Nanobody edits against the bacterial DNA-binding protein HU

The surface under review is a helical stretch of the bacterial DNA-binding protein HU, where charged and polar side chains lie beside a few small hydrophobic ones. The binder is a nanobody. Nothing here was measured, and all structures and binding effects are computational predictions.

Target sequence: MGRPELEAKIADSTGLARTQVAEVLKSLEQEITAALVAGDSVRLPGFLTLETSMRAAREGRNPSTGEALHIPAARVVKVSAGAPLKKAVKG

Starting nanobody: QVQLQESGGGLVQPGGSLRLSCIASGRTFSIFKMGWFRQVPGKERTFVSGIFWITGRTYYVNSVKGRFTISRDRAKNTVYLQMNSLKPEDTAVYYCAAGDSASSYDYWGQGTQVTVSS

The two are predicted to dock like this:
Amino acid sequence: MGRPELEAKIADSTGLARTQVAEVLKSLEQEITAALVAGDSVRLPGFLTLETSMRAAREGRNPSTGEALHIPAARVVKVSAGAPLKKAVKG
Amino acid sequence: QVQLQESGGGLVQPGGSLRLSCIASGRTFSIFKMGWFRQVPGKERTFVSGIFWITGRTYYVNSVKGRFTISRDRAKNTVYLQMNSLKPEDTAVYYCAAGDSASSYDYWGQGTQVTVSS
Repeated sequence: MGRPELEAKIADSTGLARTQVAEVLKSLEQEITAALVAGDSVRLPGFLTLETSMRAAREGRNPSTGEALHIPAARVVKVSAGAPLKKAVKG
Repeated sequence: QVQLQESGGGLVQPGGSLRLSCIASGRTFSIFKMGWFRQVPGKERTFVSGIFWITGRTYYVNSVKGRFTISRDRAKNTVYLQMNSLKPEDTAVYYCAAGDSASSYDYWGQGTQVTVSS
């Protein structure tokens, strides 16, 4: 299911216009993006948590030469499912 | 496609002000963010300021904070850059940009020259 189909389903169930649903979802994306860029998290209890974490710098090996390879630390996005959502999927 | 048209550039003395405008046309429903970049001859284009289209959240490079203000008028599909306390180092071609996502700017205007000189 892609974004256009999801928007249509939300519009149908809420009675909102398709354009209003699209605007709400775009606003949601922008607020989440802003929060994560600022180092905050977004918690939707029972559903999802969106946050950032730092992936540590690490050593690896060049598979062609065997030389040590430095991989620098990076900020990463983490999305986690809440327990109620996980339980619902398991049935 | 989105088309962008800048205006408002010109020659101004140090300490002066200019207001840049950029009108978006075409498939503007897809716009996630708009922004301003600038380019000095021989160097890469650099970020100046950006604004998220729906929420109005703004971002600035440090060198312009407190001097430049980005704003938008969603009804007119227009983004503005108010540039105050201009310095010679602000001299550049200023480009309007728009992006369909958080990660990129996909559409660009032709640029407008800003020159700060006594």

Residues are numbered sequentially along each chain, without an antibody scheme. Each mutant is made from the template, the best nanobody so far, and compared with it. The first template is the starting design, which cannot be placed reliably on HU.

F32R puts a positive charge in place of a CDR1 ring whose contacts are unknown. The mutant is predicted to lose affinity. It has no dependable pose either, so contacts cannot explain the loss.

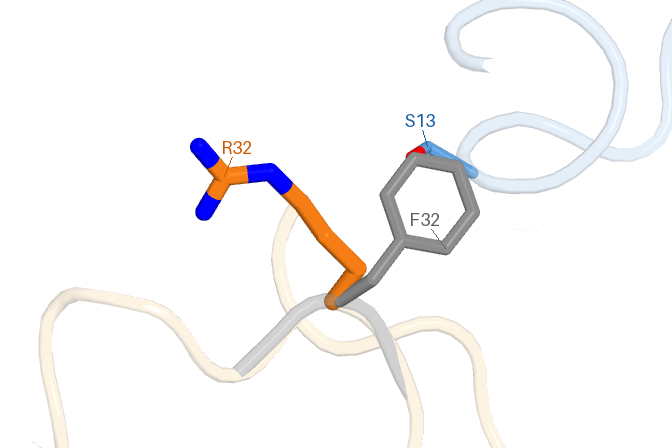
F32R is shown near HU Ser13, with the old binder laid onto the new pose, the old side chain gray, the new one orange and target residues blue. Each close-up shows one of several predicted models, with close polar atoms joined by dashes; the discussion ignores those that don't recur across predictions.

F32G+R57A removes that ring and shortens an arginine in CDR2, neither with known partners. With these edits, modelled binding appears diminished. The mutant's placement remains uncertain.

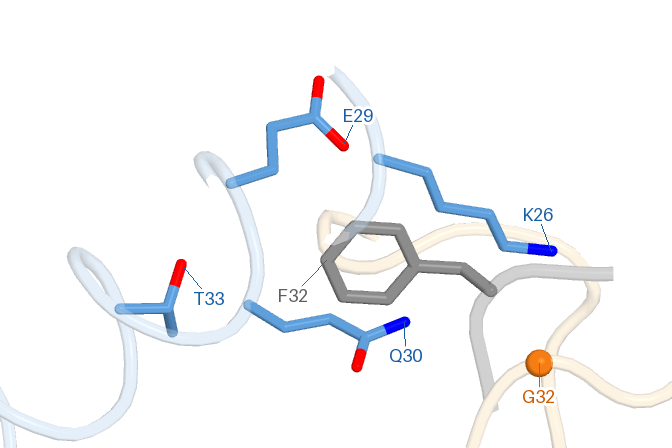
F32G is shown with HU Lys26, Glu29, Gln30 and Thr33.

F32R+F52Q exchanges two rings of unknown role, in CDR1 and CDR2, for polar side chains. The predicted result is impaired binding. No reliable complex emerges to show why.

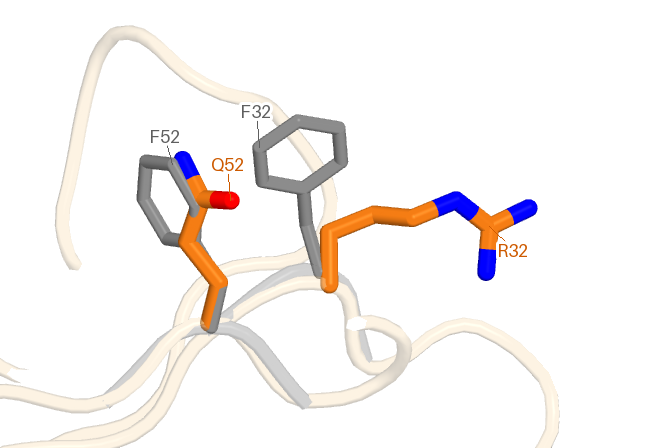
F32R+F52Q is shown with the old binder laid onto the new pose and no HU residue close enough to draw.

F52T+R57F takes a ring from one CDR2 position and adds one at another, both without established contacts. Once these edits are made, the computed interaction is undermined. The pose stays unresolved.

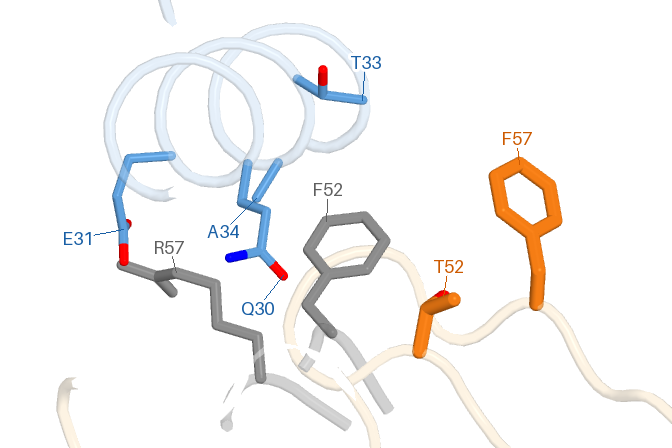
F52T+R57F is shown with HU Gln30, Glu31, Thr33 and Ala34.

F32I+W53L makes aliphatic residues of two aromatics, in CDR1 and CDR2, whose partners are unknown. This mutant is predicted to underperform the template. Both positions stay hydrophobic, but without a trustworthy pose the cause is open.

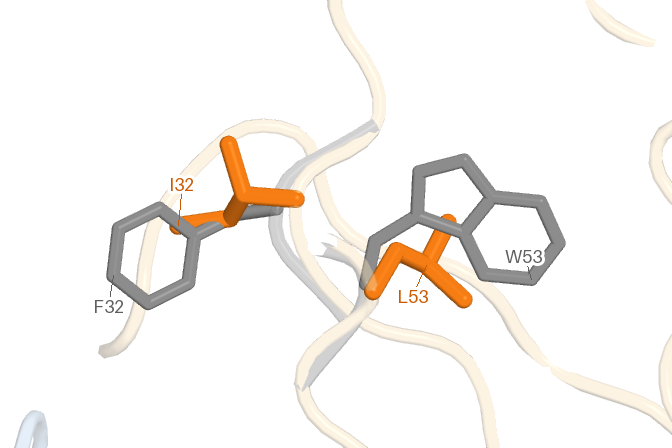
F32I+W53L is shown with the old binder laid onto the new pose and no HU residue within drawing range.

I54L moves the branch point of a CDR2 side chain with no assigned contacts. The mutant is expected to lose affinity. Its placement is too uncertain to suggest a reason.

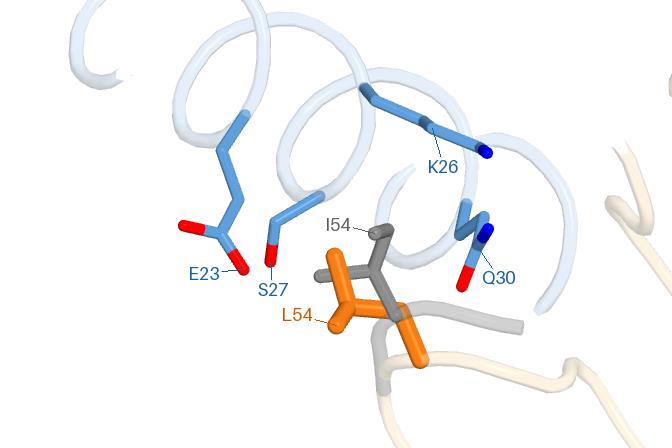
I54L is shown with HU Glu23, Lys26, Ser27 and Gln30.

F52Q alone substitutes an amide for a ring with no known partner. In its presence, predicted binding is diminished. Again there are no dependable contacts to interpret.

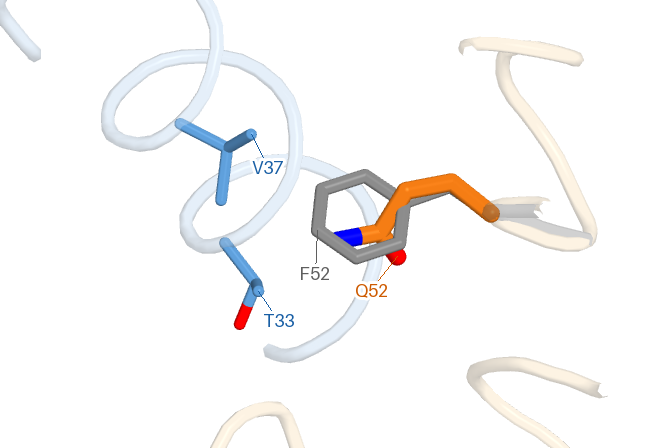
F52Q is shown with HU Thr33 and Val37, the old binder laid onto the new pose.

F52W+R57K enlarges the ring and keeps the positive charge at two positions whose contacts are undefined. The computed effect is weaker binding. The mutant finds no settled position, leaving the loss unexplained.

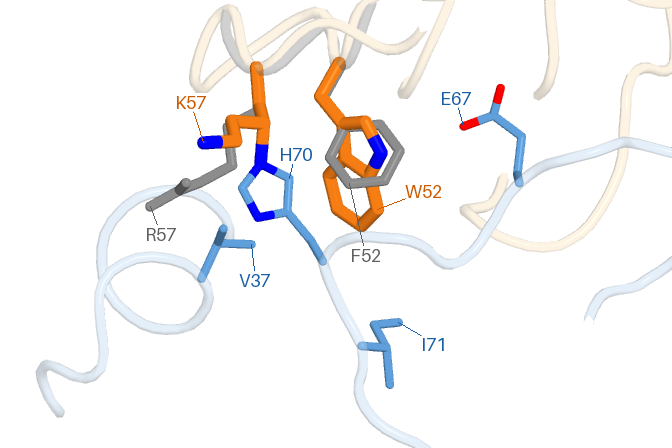
F52W+R57K is shown with HU Val37, Glu67, His70 and Ile71, the old binder laid onto the new pose.

F32W+R57S enlarges the CDR1 ring and shortens the CDR2 arginine, neither with known partners. With these edits, the predicted interaction is strengthened, and the mutant becomes the template. A defined pose appears. The binder's Trp32 lies against HU Lys26, Glu29 and Gln30, with a hydrogen bond to Glu29 and a backbone hydrogen bond to Gln30, while its Ser57 only grazes HU Ala34. An indole offers a broad face and a hydrogen-bond donor, which plausibly suits these long polar side chains, though neither edit is tested alone.

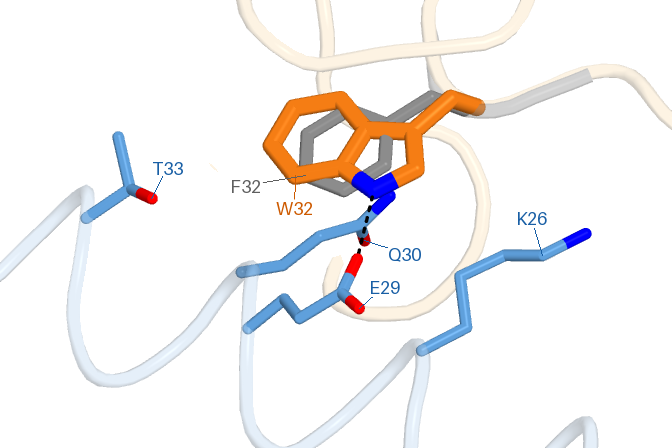
F32W is shown with HU Lys26, Glu29, Gln30 and Thr33.

S30Y+Y59L changes a CDR1 serine that brushes HU Lys26 and a CDR2 tyrosine resting on HU Val37. The mutant is predicted to fall far below the template. It can no longer be placed reliably, perhaps through crowding at binder position 30 or lost packing at 59.

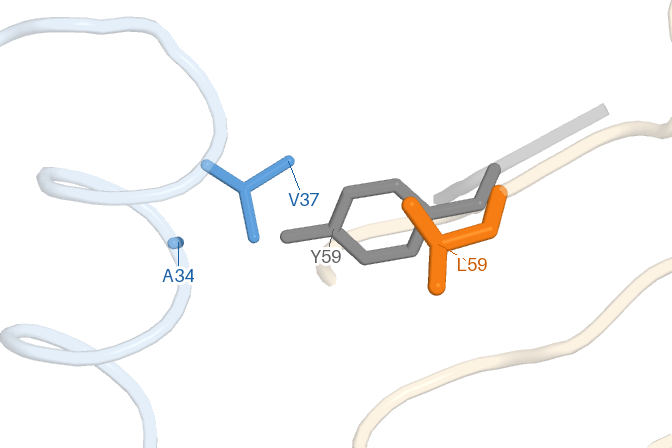
Y59L is shown with HU Ala34 and Val37.

F29I+F52N replaces a CDR1 residue with a backbone hydrogen bond to HU Lys26 and a ring lying against HU Gln30 and Thr33. The mutant is expected to lose much affinity. The pose becomes uncertain. Asparagine may cover the helix poorly, but either edit could be responsible.

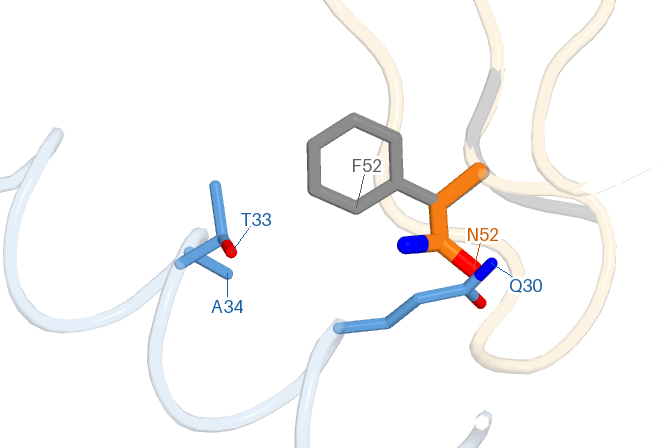
F52N is shown with HU Gln30, Thr33 and Ala34, the mutant laid onto the earlier design's pose.

T55S removes a methyl group from a CDR2 threonine that touches HU Gln30 and Glu31 and has a backbone hydrogen bond to the former. Modelled binding appears diminished. Serine keeps the hydrogen bond but loses the packing, and the pose shifts, suggesting that the methyl helps seat the loop.

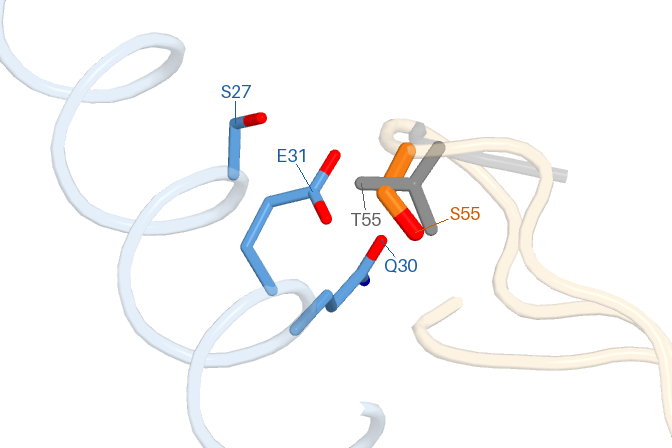
T55S is shown with HU Ser27, Gln30 and Glu31.

W32F+F52L shrinks both the tryptophan over HU Lys26, Glu29 and Gln30 and the phenylalanine over HU Gln30 and Thr33. A large predicted impairment follows, and no reliable pose remains. Reduced surface and the missing indole donor are plausible causes that this mutant cannot separate.

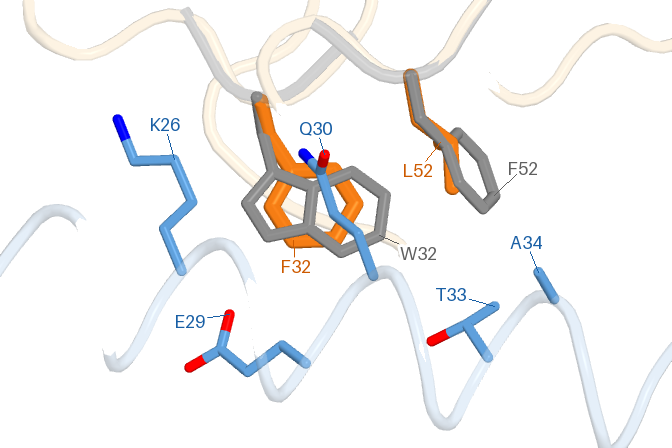
W32F+F52L is shown with HU Lys26, Glu29, Gln30, Thr33 and Ala34, the mutant laid onto the earlier design's pose.

T55I replaces the threonine against HU Gln30 and Glu31 with a nonpolar, similarly branched residue. Once it is made, the computed interaction is strengthened, and the edit joins the template. The binder's Ile55 keeps both contacts and the backbone hydrogen bond, although its Ile54 loses touch with HU Glu23. Given the serine result, the likely benefit is more hydrocarbon against the methylene groups of the two target side chains.

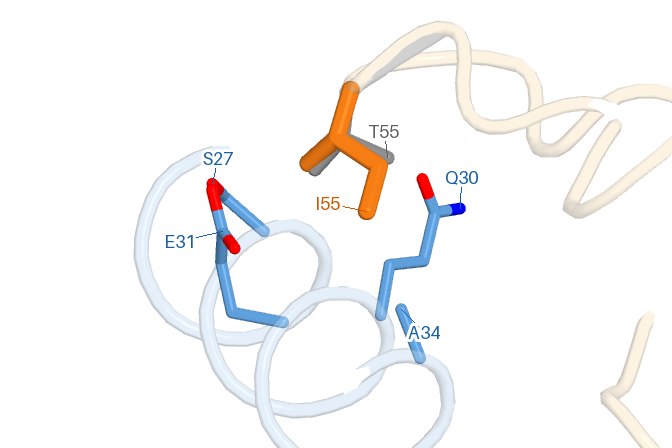
T55I is shown with HU Ser27, Gln30, Glu31 and Ala34.

F52W+I54Y enlarges a phenylalanine now touching HU Gln30, Thr33 and Ala34, and an isoleucine that meets HU Lys26, Ser27 and Gln30, with a backbone hydrogen bond to the last. The mutant is predicted to underperform the template by a wide margin. Its placement is unresolved, possibly because one or both larger rings cannot fit against the helix.

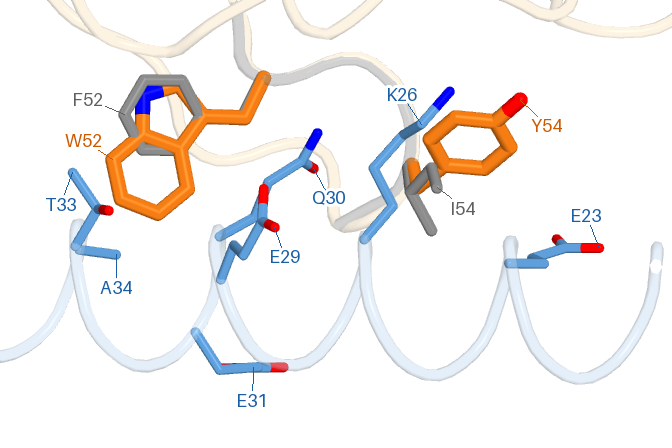
F52W+I54Y is shown with HU Glu23, Lys26, Glu29, Gln30, Glu31, Thr33 and Ala34, the mutant laid onto the earlier design's pose.

S30D+S57R puts charges on two serines that only skim HU Lys26 and Ala34, respectively. The mutant is predicted to gain affinity and becomes the template. The binder's Asp30 makes no lasting target contact, while its restored Arg57 forms a salt bridge with HU Glu31 and rests on HU Ala34. Elsewhere, binder Phe29 gains contact with HU Ala22, and binder Ile54 regains HU Glu23. The salt bridge is the most evident explanation, but an indirect contribution from the aspartate is possible.

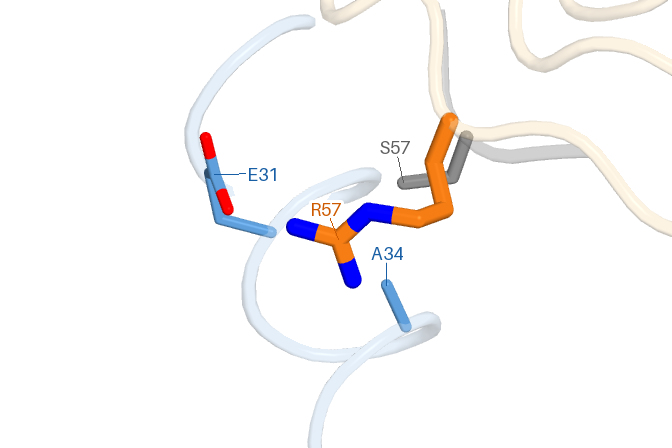
S57R is shown with HU Glu31 and Ala34.

I55F introduces a ring where isoleucine fits against HU Ser27, Gln30 and Glu31 and makes a backbone hydrogen bond to that glutamine. In its presence, predicted binding is greatly diminished. The defined pose is lost. The site probably rewards nonpolar bulk only within limits of size and shape.

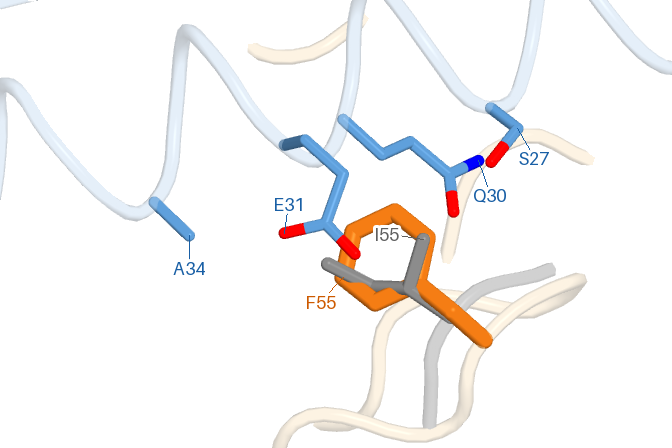
I55F is shown with HU Ser27, Gln30, Glu31 and Ala34, the mutant laid onto the earlier design's pose.

F29E puts an acid in place of a phenylalanine that touches HU Ala22 and has a backbone hydrogen bond to HU Lys26. There is little net effect on computed binding, and the template stays. Glutamate loses the packing but keeps the hydrogen bond, suggesting that the ring is dispensable.

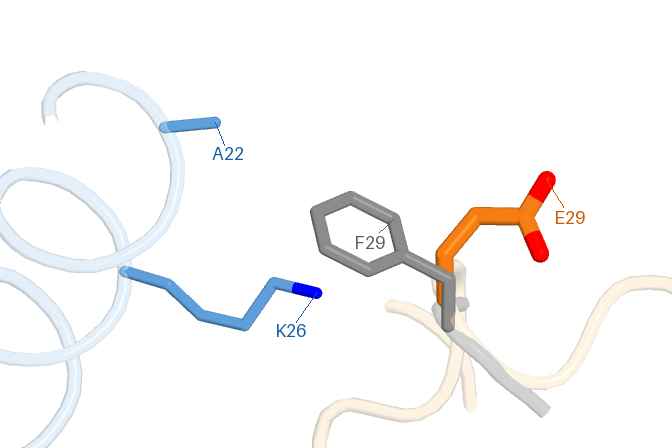
F29E is shown with HU Ala22 and Lys26.

The best design is the starting nanobody with S30D+F32W+T55I, position 57 having returned to arginine. It is predicted to bind far better than the start, with moderate confidence in the modelled interface.

Final sequence: QVQLQESGGGLVQPGGSLRLSCIASGRTFDIWKMGWFRQVPGKERTFVSGIFWIIGRTYYVNSVKGRFTISRDRAKNTVYLQMNSLKPEDTAVYYCAAGDSASSYDYWGQGTQVTVSS

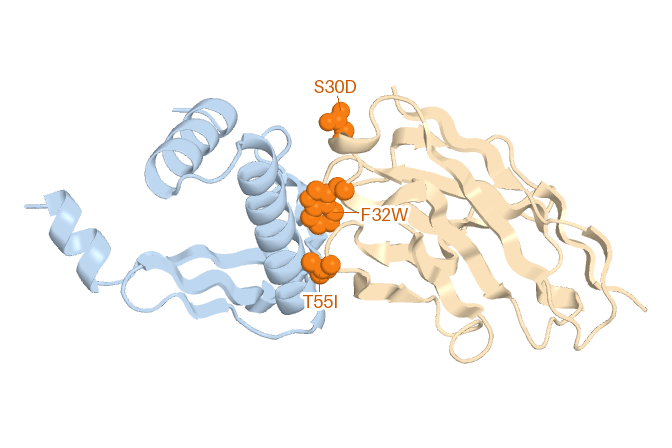
The final complex is shown with HU pale blue, the nanobody pale orange and the side chains of S30D+F32W+T55I as orange spheres.

The predictions favor a binder that surrounds HU Gln30 with aromatic and branched nonpolar side chains. In CDR1, they favor tryptophan at 32, spanning HU Lys26, Glu29, Gln30 and Thr33 and hydrogen bonding to the glutamate. In CDR2, they favor phenylalanine at 52 and isoleucines at 54 and 55. Binder positions 32, 54 and 55 also make backbone hydrogen bonds with HU Gln30. The clearest side-chain preference is at 55, where single edits place isoleucine above threonine, serine below threonine, and phenylalanine far below isoleucine.

Around this core, the favored design pairs positive charges with the helix's acids: binder Arg57 with HU Glu31, and the unedited framework Arg74 with HU Glu23. Binder position 29 tolerates glutamate while keeping its backbone hydrogen bond. The predictions argue against serine or phenylalanine at 55 and, less directly because the edits come in pairs, against shrinking the binder's Trp32 or Phe52, enlarging 52 and 54 together, or combining tyrosine at 30 with leucine at 59.